Nanobody substitutions against a Bacteroides large polyvalent protein-associated domain-containing protein

Target sequence: MNKMTKNNIAMINREPGFRYRLLSRLQSDCDYYLGNGNRCKKHLWAGDEQEQINLMIELHNSFGPDKKPEWLTMDEILEYRNKMVATT

Starting nanobody, numbered sequentially along the chain: QVKLEESGGGLVQAGGSLRLSCAASGSLSSNDDLGWFRQAPGKEREFVADIRLGTGITYYADSVKGRFTIYRDNYKNTVYLQMNSLKPEDTAVYYCNALQKEGVALYWGQGTQVTVSS

Structure prediction before any mutation:
């Protein structure tokens, strides 16, 4: 599916400070989910593993190459996806 | 609407400690975050620490990990940043922030100056 949700479109159009802040929250949710959160999706901002990862990808892509967060790479986001989203 | 008021900043020698406070008024819920950013002269605001209100889950920037501790008083809707082993590079205006999940809003306080002298 190539279509962005209305919510995700709104998020990527927010000011850069907000997008960095939300992305840091999304990452911390993933770390908790995989660790002491015992894979409980209720702790995820998005409430769903795939939606969480989709938002992280879209936020990360919303920054130009020189503005990517130094603390989170796309490869790391895809690793969260591998660990969190069931394969079909 | 959320309003944030910081206090506790000041001048301290390197190696010293300070505790910042952030009093929040308005509607915050268990899925919201309270936290701290800082801004040194000529630099962009950078993330320092946050805490999720309902769970108490904390997250820290690498540059402060092990030295700073964020915690809250559940009864006062107040968040604290305990800053230990302060370094001159910690000198900045420290801003409290709230990330409100419902309505997806980010709020900022006015900031409190922390100056660490050598």
């Amino acid at each position: 599916m190539n279509k962005m949700t209305k919510n995700n479109i709104a998020m990527i159009n927010r000011e850069p400070g907000f997008r960095y802040r939300l992305l840091s929250r999304l990452q911390s949710d993933c770390d908790y989910y995989l660790g002491n959160g015992n894979r409980c999706k209720k702790h995820l901002w998005a409430g769903d593993e795939q939606e969480q990862i989709n938002l992280m990808i879209e936020l990360h892509n919303s920054f130009g190459p020189d503005k990517k967060p130094e603390w989170l790479t796309m490869d790391e986001i895809l690793e969260y996806r591998n660990k969190m989203v069931a394969t079909t | 609407q959320v309003k944030l008021e910081e206090s506790g900043g000041g001048l301290v020698q390197a190696g010293g400690s300070l505790r910042l406070s952030c009093a929040a008024s308005g509607s915050l819920s268990s899925n919201d975050d309270l936290g701290w950013f800082r801004q040194a002269p000529g630099k962009e605001r950078e993330f320092v620490a946050d805490i999720r209100l309902g769970t108490g889950i904390t997250y820290y920037a690498d540059s402060v990990k092990g030295r700073f501790t964020i915690y809250r008083d559940n009864y006062k809707n107040t968040v604290y940043l305990q800053m230990n082993s302060l370094k001159p590079e910690d000198t900045a205006v420290y801003y409290c922030n709230a990330l409100q999940k419902e309505g997806v809003a980010l709020y900022w306080g006015q900031g409190t100056q922390v100056t660490v002298s050598s």

All structures and outcomes described here are computational predictions, so the effects on binding are plausible estimates rather than measurements.

Variant 1. The nanobody substitutions D32T, D33Y, D50W and N97W are together strongly disfavored by the calculation. In the starting design, which is the first baseline, D33 in CDR1 forms salt bridges with target R21 and R25, while D50 in CDR2 pairs with R21 and N97 in CDR3 hydrogen-bonds to it. D32 only grazes R25. The variant cannot be placed reliably on the target, plausibly because bulky rings replace the arginines' polar partners, though no single change can be blamed.

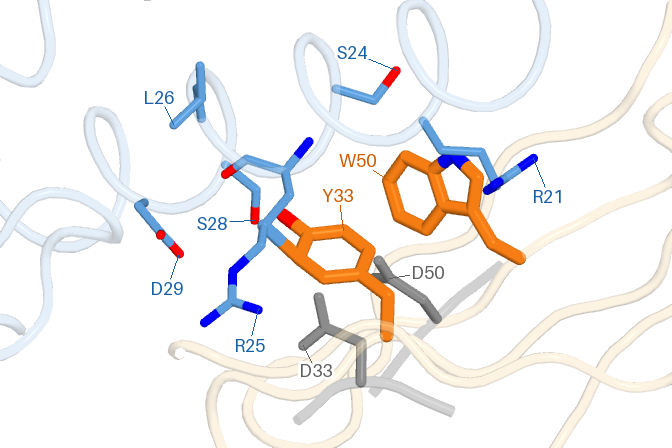
D33Y and D50W near target R21 and R25, with old side chains in gray, new ones in orange and target residues in blue. These views use one predicted model apiece and draw its polar contacts as dashes; the text counts only contacts that most of the models share.

Variant 2. K101W, in CDR3, is predicted to be severely damaging. The lysine lies against target W45 and hydrogen-bonds to its backbone, whereas the tryptophan variant has no dependable binding mode. A rigid indole may not fit where a slender, flexible chain does.

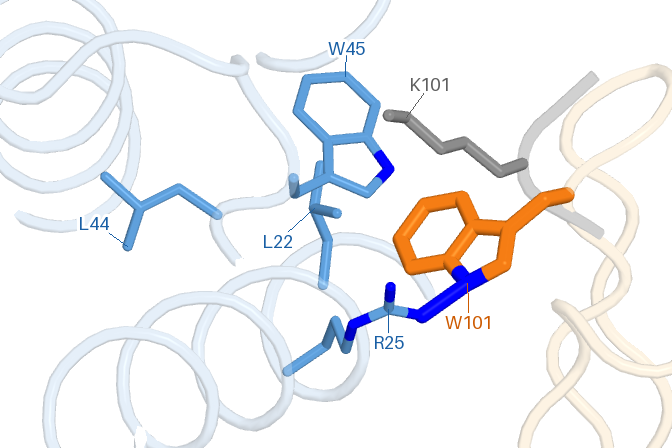
K101W with target L44 and W45.

Variant 3. V104L, also in CDR3, is predicted to be tolerated, without enough change to replace the baseline. Leucine, like valine, touches target M11, F18 and W45 and keeps a backbone hydrogen bond to R14. This hydrophobic patch seems to accept either side chain.

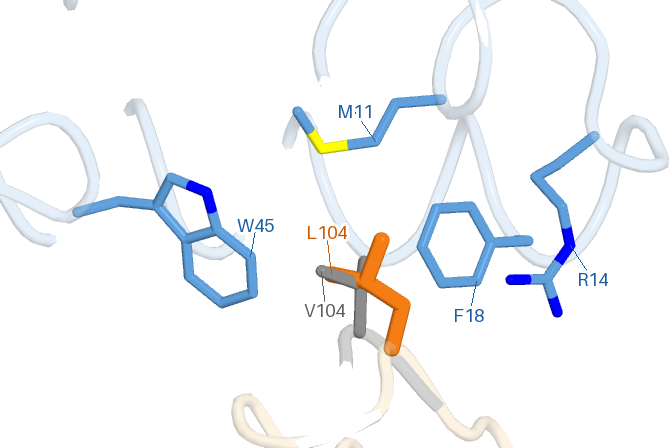
V104L among target M11, R14, F18 and W45.

Variant 4. Combining N31I, I57Y, Q100E and V104L is strongly favored by the calculation, and all four enter the baseline. In CDR2, Y57 keeps the isoleucine's contact with target Y32 and also reaches S28. Position 31 gives up a backbone hydrogen bond to target R25, position 100 a faint contact with W45, and position 104 its contact with F18. The nanobody's D33 loses its bridge to R21, but its framework engages more widely, F37 meeting target S24 and W71 and E44 meeting Y20. The broader surface may explain the gain, which cannot be assigned to one substitution.

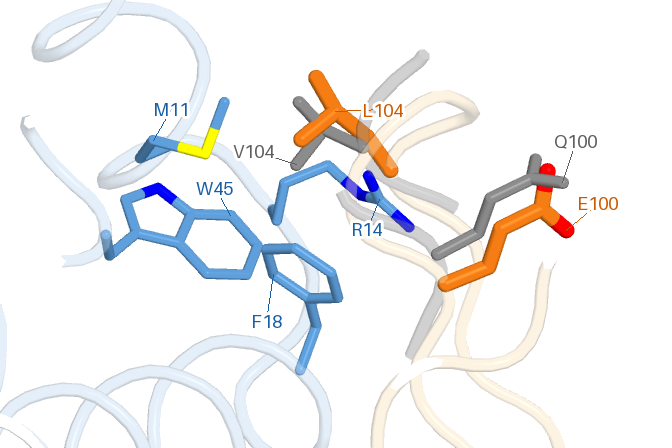
V104L and Q100E with target M11, R14, F18 and W45.

Variant 5. The calculation plainly disfavors S30G in CDR1. Neither residue makes a lasting contact with the target, so the interface offers no explanation. Glycine may leave the loop too flexible.

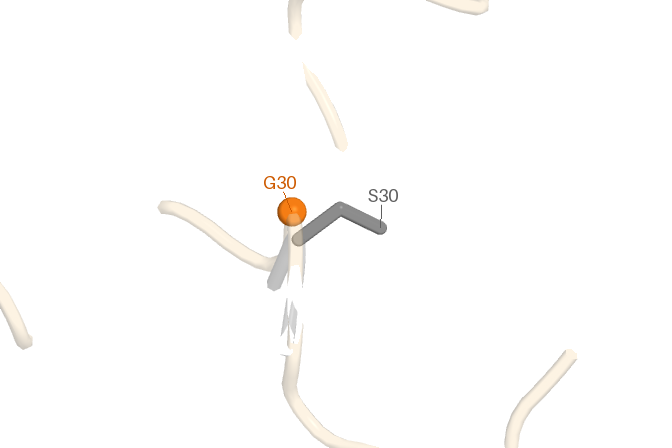
S30G, with no target residue near enough to be drawn.

Variant 6. Y59S, in CDR2, is predicted to be clearly advantageous and is carried forward. The tyrosine lies across target Q27, S28 and D31, with hydrogen bonds to Q27 and D31. Serine touches only S28 and hydrogen-bonds to it. Elsewhere, nanobody E46 approaches the like-charged target E70. The lost contacts make the gain hard to explain, but a small hydroxyl side chain may sit more comfortably against this helix.

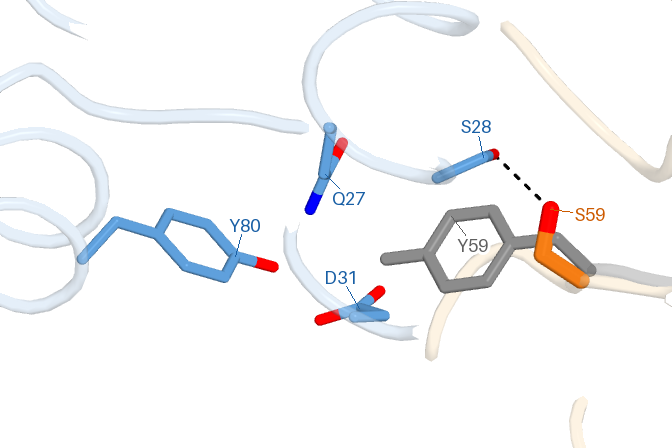
Y59S beside target Q27, S28 and D31.

Variant 7. G103L, in CDR3, is heavily disfavored by the calculation. Neither residue engages the target steadily. Nanobody D32 gains a salt bridge to target R25 and L99 gains contacts with F18 and L22, while E46 loses contact with E70. These shifts do not account for the penalty, and the loop may need a backbone shape that glycine adopts most easily.

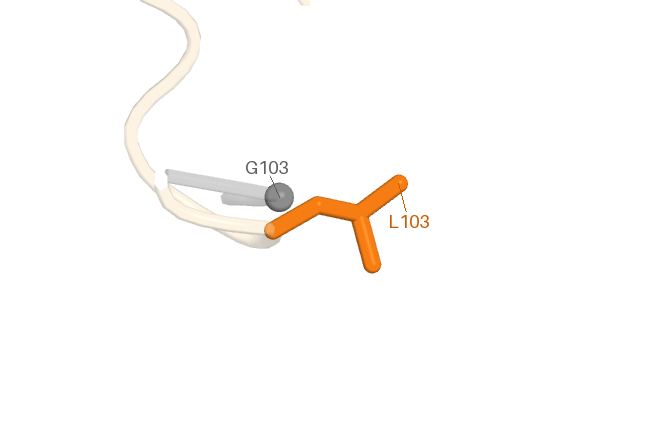
G103L, with no target residue within drawing distance.

Variant 8. For L106V, in CDR3, the prediction is a clear advantage, and valine joins the baseline. It preserves the leucine's contacts with target F18 and R21, and the nanobody's framework W108 now rests against R21 as well. The shorter side chain may make room for that approach.

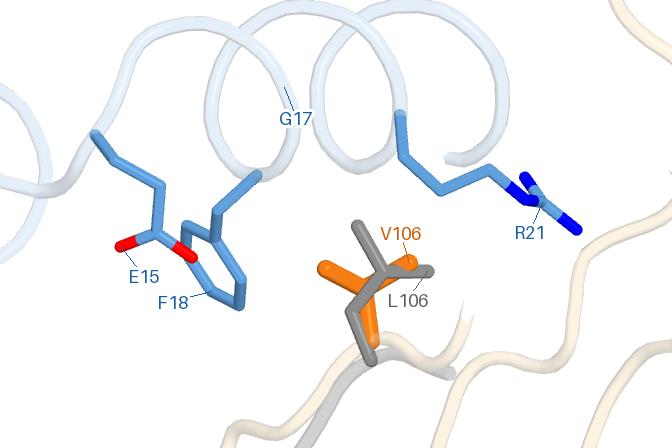
L106V near target G17, F18 and R21.

Variant 9. L104A leaves the prediction essentially unchanged, and leucine is kept. Alanine loses target W45 but retains M11 and the backbone hydrogen bond to R14, while nanobody E46 picks up target W71. Since valine, leucine and alanine all serve, the backbone bond may matter more here than side-chain size.

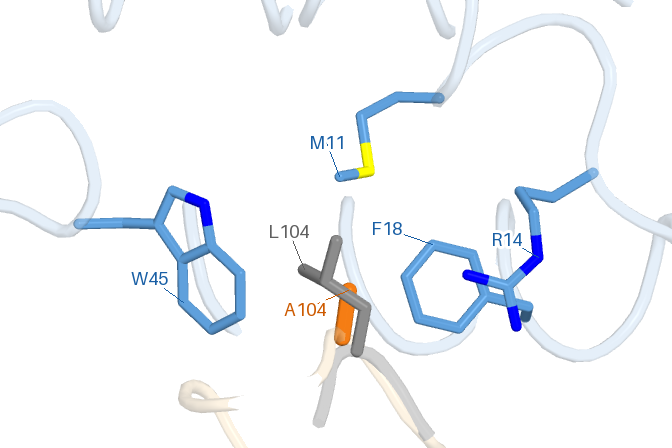
L104A with target M11, R14, F18 and W45.

Variant 10. Y57D is predicted to do severe damage. The baseline tyrosine leans on target Y32 and hydrogen-bonds to its backbone, but with aspartate the model finds no convincing complex. Isoleucine also makes contact with Y32, suggesting a need for nonpolar surface. A carboxylate offers little of that and may be repelled by nearby target D31.

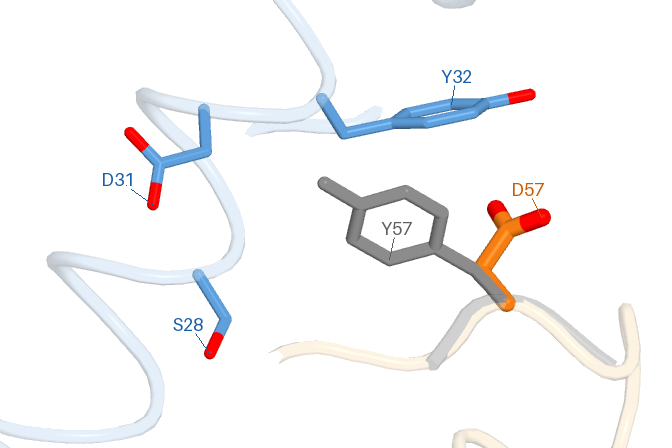
Y57D laid onto the baseline pose, near target S28, D31 and Y32.

Variant 11. The calculation strongly disfavors D33W. The aspartate lies against target R25 and forms a salt bridge with it, whereas the tryptophan variant has no trustworthy placement. Lost charge pairing and added bulk could both contribute.

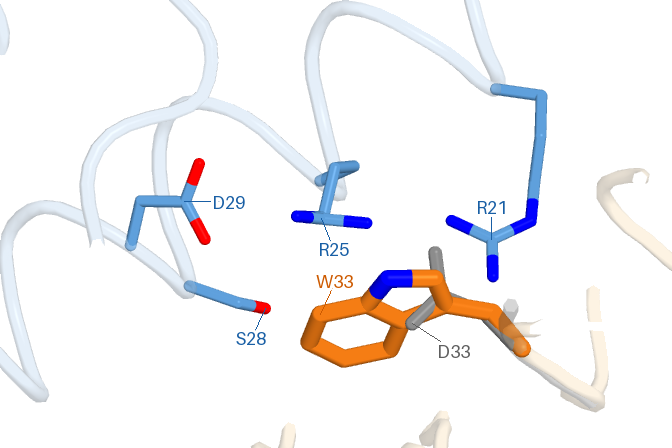
D33W laid onto the baseline pose, near target R21 and R25.

Variant 12. D32N is predicted to be tolerated, with no real gain, so the baseline stands. Both side chains merely brush target R25. Unlike its neighbor D33, this peripheral aspartate appears not to need its charge.

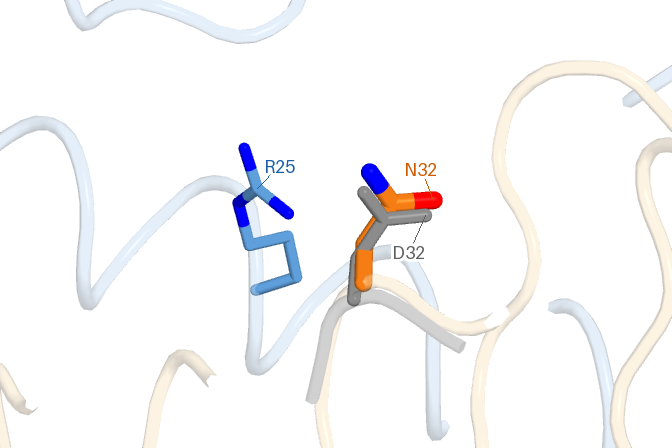
D32N beside target R25.

Variant 13. Together, L34D, L99V, K101T and L104F are predicted to be highly damaging. The nanobody docks differently. F104 leaves target M11 and R14 for F18, R21, L22, R25 and W45, taking over the surface that L99 covers in the baseline, while V99 moves to M11 and F18. T101 loses hold of W45, and D34 trades the leucine's slight contact with R21 for a backbone hydrogen bond to R14. A well-surrounded phenylalanine evidently does not make up for the rearrangement, whose cause is not isolated.

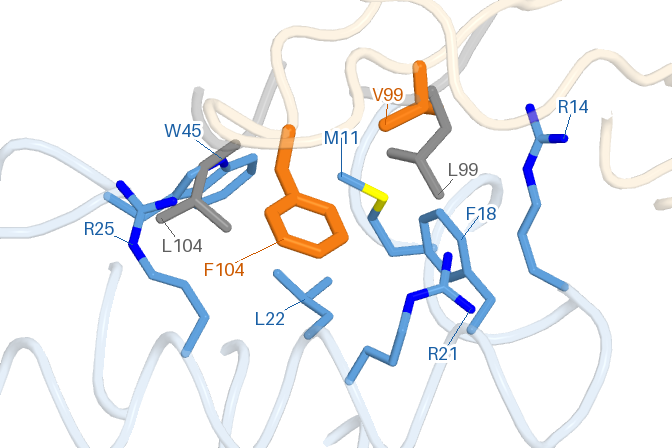
L104F and L99V with target M11, F18, R21, R25 and W45, the baseline nanobody being laid onto the variant's pose.

Variant 14. The set L34G, D50E, L99A and A105G is sharply disfavored by the calculation, and no reliable complex emerges. In the baseline, D50 pairs with target R21 and L99 covers R21, R25 and W45, while L34 and A105 only skim R21 and F18, respectively. A displaced carboxylate, lost hydrophobic surface and two flexible glycines are all possible causes.

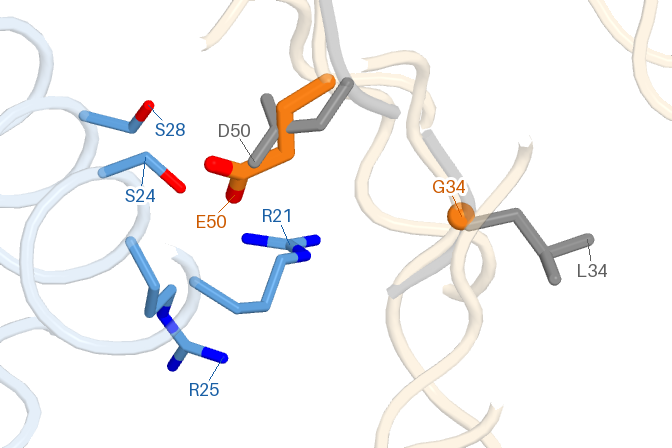
D50E and L34G laid onto the baseline pose, near target R21, S24 and R25.

Variant 15. D50R is predicted to be very damaging. The salt bridge to target R21 gives way to two positive charges close together, a likely source of the penalty. R50 does touch target R25 and hydrogen-bond to S28, and nanobody D32 and K43 form new bridges to target R25 and E70. These apparently fail to compensate, and nanobody L104 and E46 lose contact with M11 and E70, respectively.

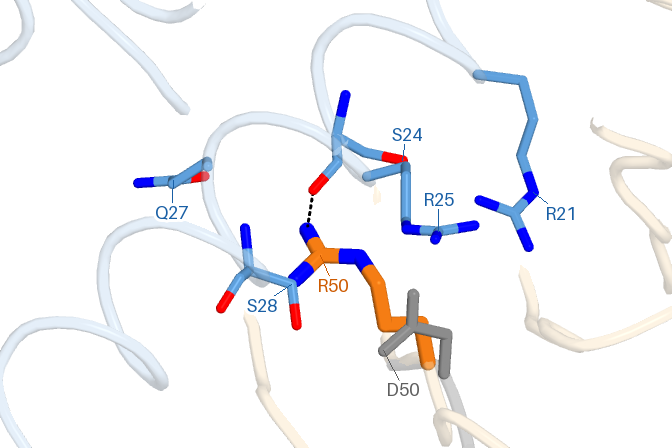
D50R near target R21, R25 and S28.

Variant 16. With D33T, the calculation again shows a large penalty. Threonine hydrogen-bonds to target R25 in place of the salt bridge. Nanobody D32 takes up a bridge to that arginine, but W108 and E46 lose contact with target R21 and E70. Since a small neutral residue fares poorly, as tryptophan does, the charge at position 33 itself probably matters.

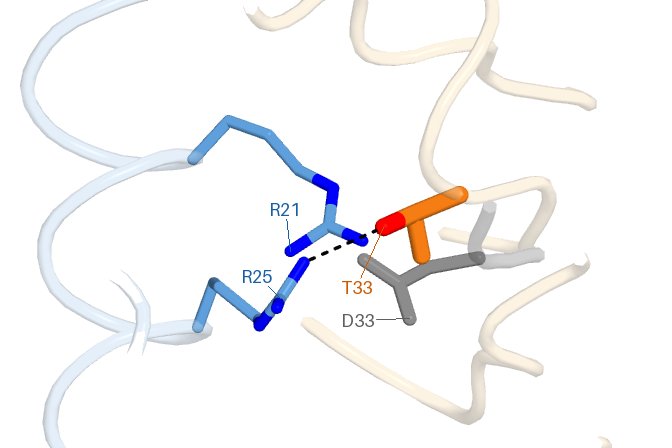
D33T with target R21 and R25.

Variant 17. D32E is predicted to be tolerated but no better, and it is not adopted. The longer side chain turns a marginal contact with target R25 into a salt bridge. However, nanobody D33 lies less snugly against R25, and D50 exchanges its bridge to target R21 for a hydrogen bond to S28. The gains and losses may simply cancel.

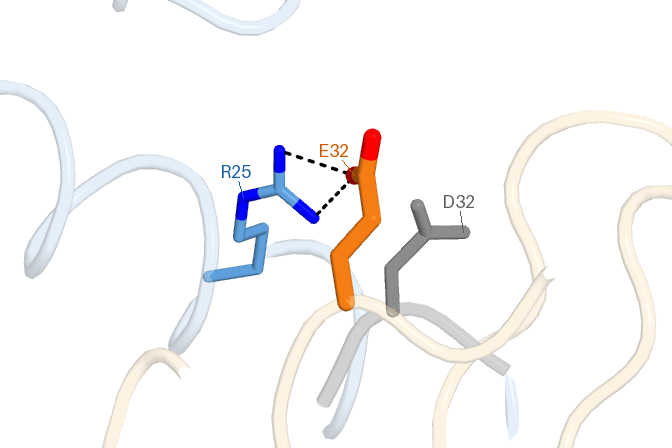
D32E beside target R25.

Variant 18. L99Y is strongly disfavored by the calculation. Tyrosine still touches target R21 and R25, but replaces the leucine's nonpolar contact with W45 with a hydrogen bond. Nanobody D33 and W108 also lose close contact with R25 and R21, respectively, suggesting that the ring crowds the center of the interface.

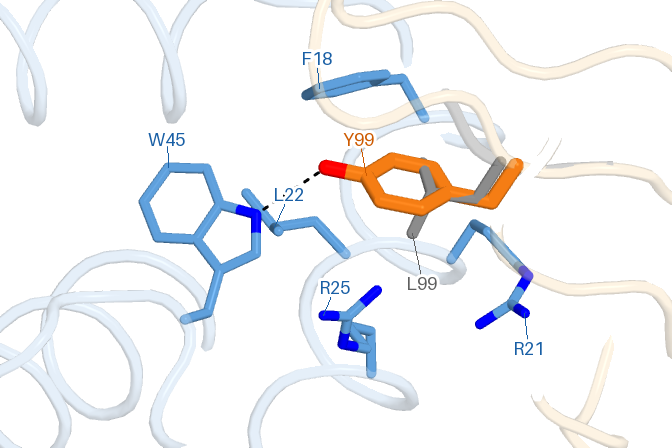
L99Y among target F18, R21, R25 and W45.

The best design is variant 8, which carries N31I, I57Y, Y59S, Q100E, V104L and L106V. It is strongly favored by the calculation over the starting nanobody, and its interface is predicted with confidence.

Final sequence: QVKLEESGGGLVQAGGSLRLSCAASGSLSSIDDLGWFRQAPGKEREFVADIRLGTGYTSYADSVKGRFTIYRDNYKNTVYLQMNSLKPEDTAVYYCNALEKEGLAVYWGQGTQVTVSS

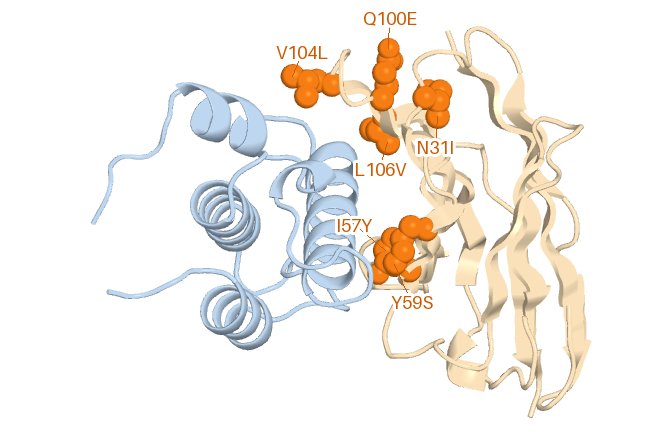
The whole final complex, with the target in pale blue, the nanobody in pale orange and side chains that differ from the start as orange spheres.

The predictions favor a binder that supplies acidic partners for target R21 and R25, with aspartates at nanobody positions 50 and 33, supported by the hydrogen bond from N97 to R21. Beside these, they favor compact aliphatic residues in CDR3: leucine at 99 against both arginines and target W45, and valine at 106 against F18 and R21. The slender K101 also holds W45, while position 104 accepts alanine, valine or leucine, each with a backbone bond to target R14.

In CDR2, the favored design sets Y57 against target Y32, S59 against S28 and R52 opposite D29. Its framework extends the interface, with F37 and F47 on target S24 and W71, E44 paired with K67, and W108 on R21, although these positions are not varied.

The calculations argue against large aromatics at nanobody positions 33, 99 and 101, a neutral residue at 33, positive charge at 50 and aspartate at 57. They also favor keeping S30 and G103, even though neither holds a steady contact with the target.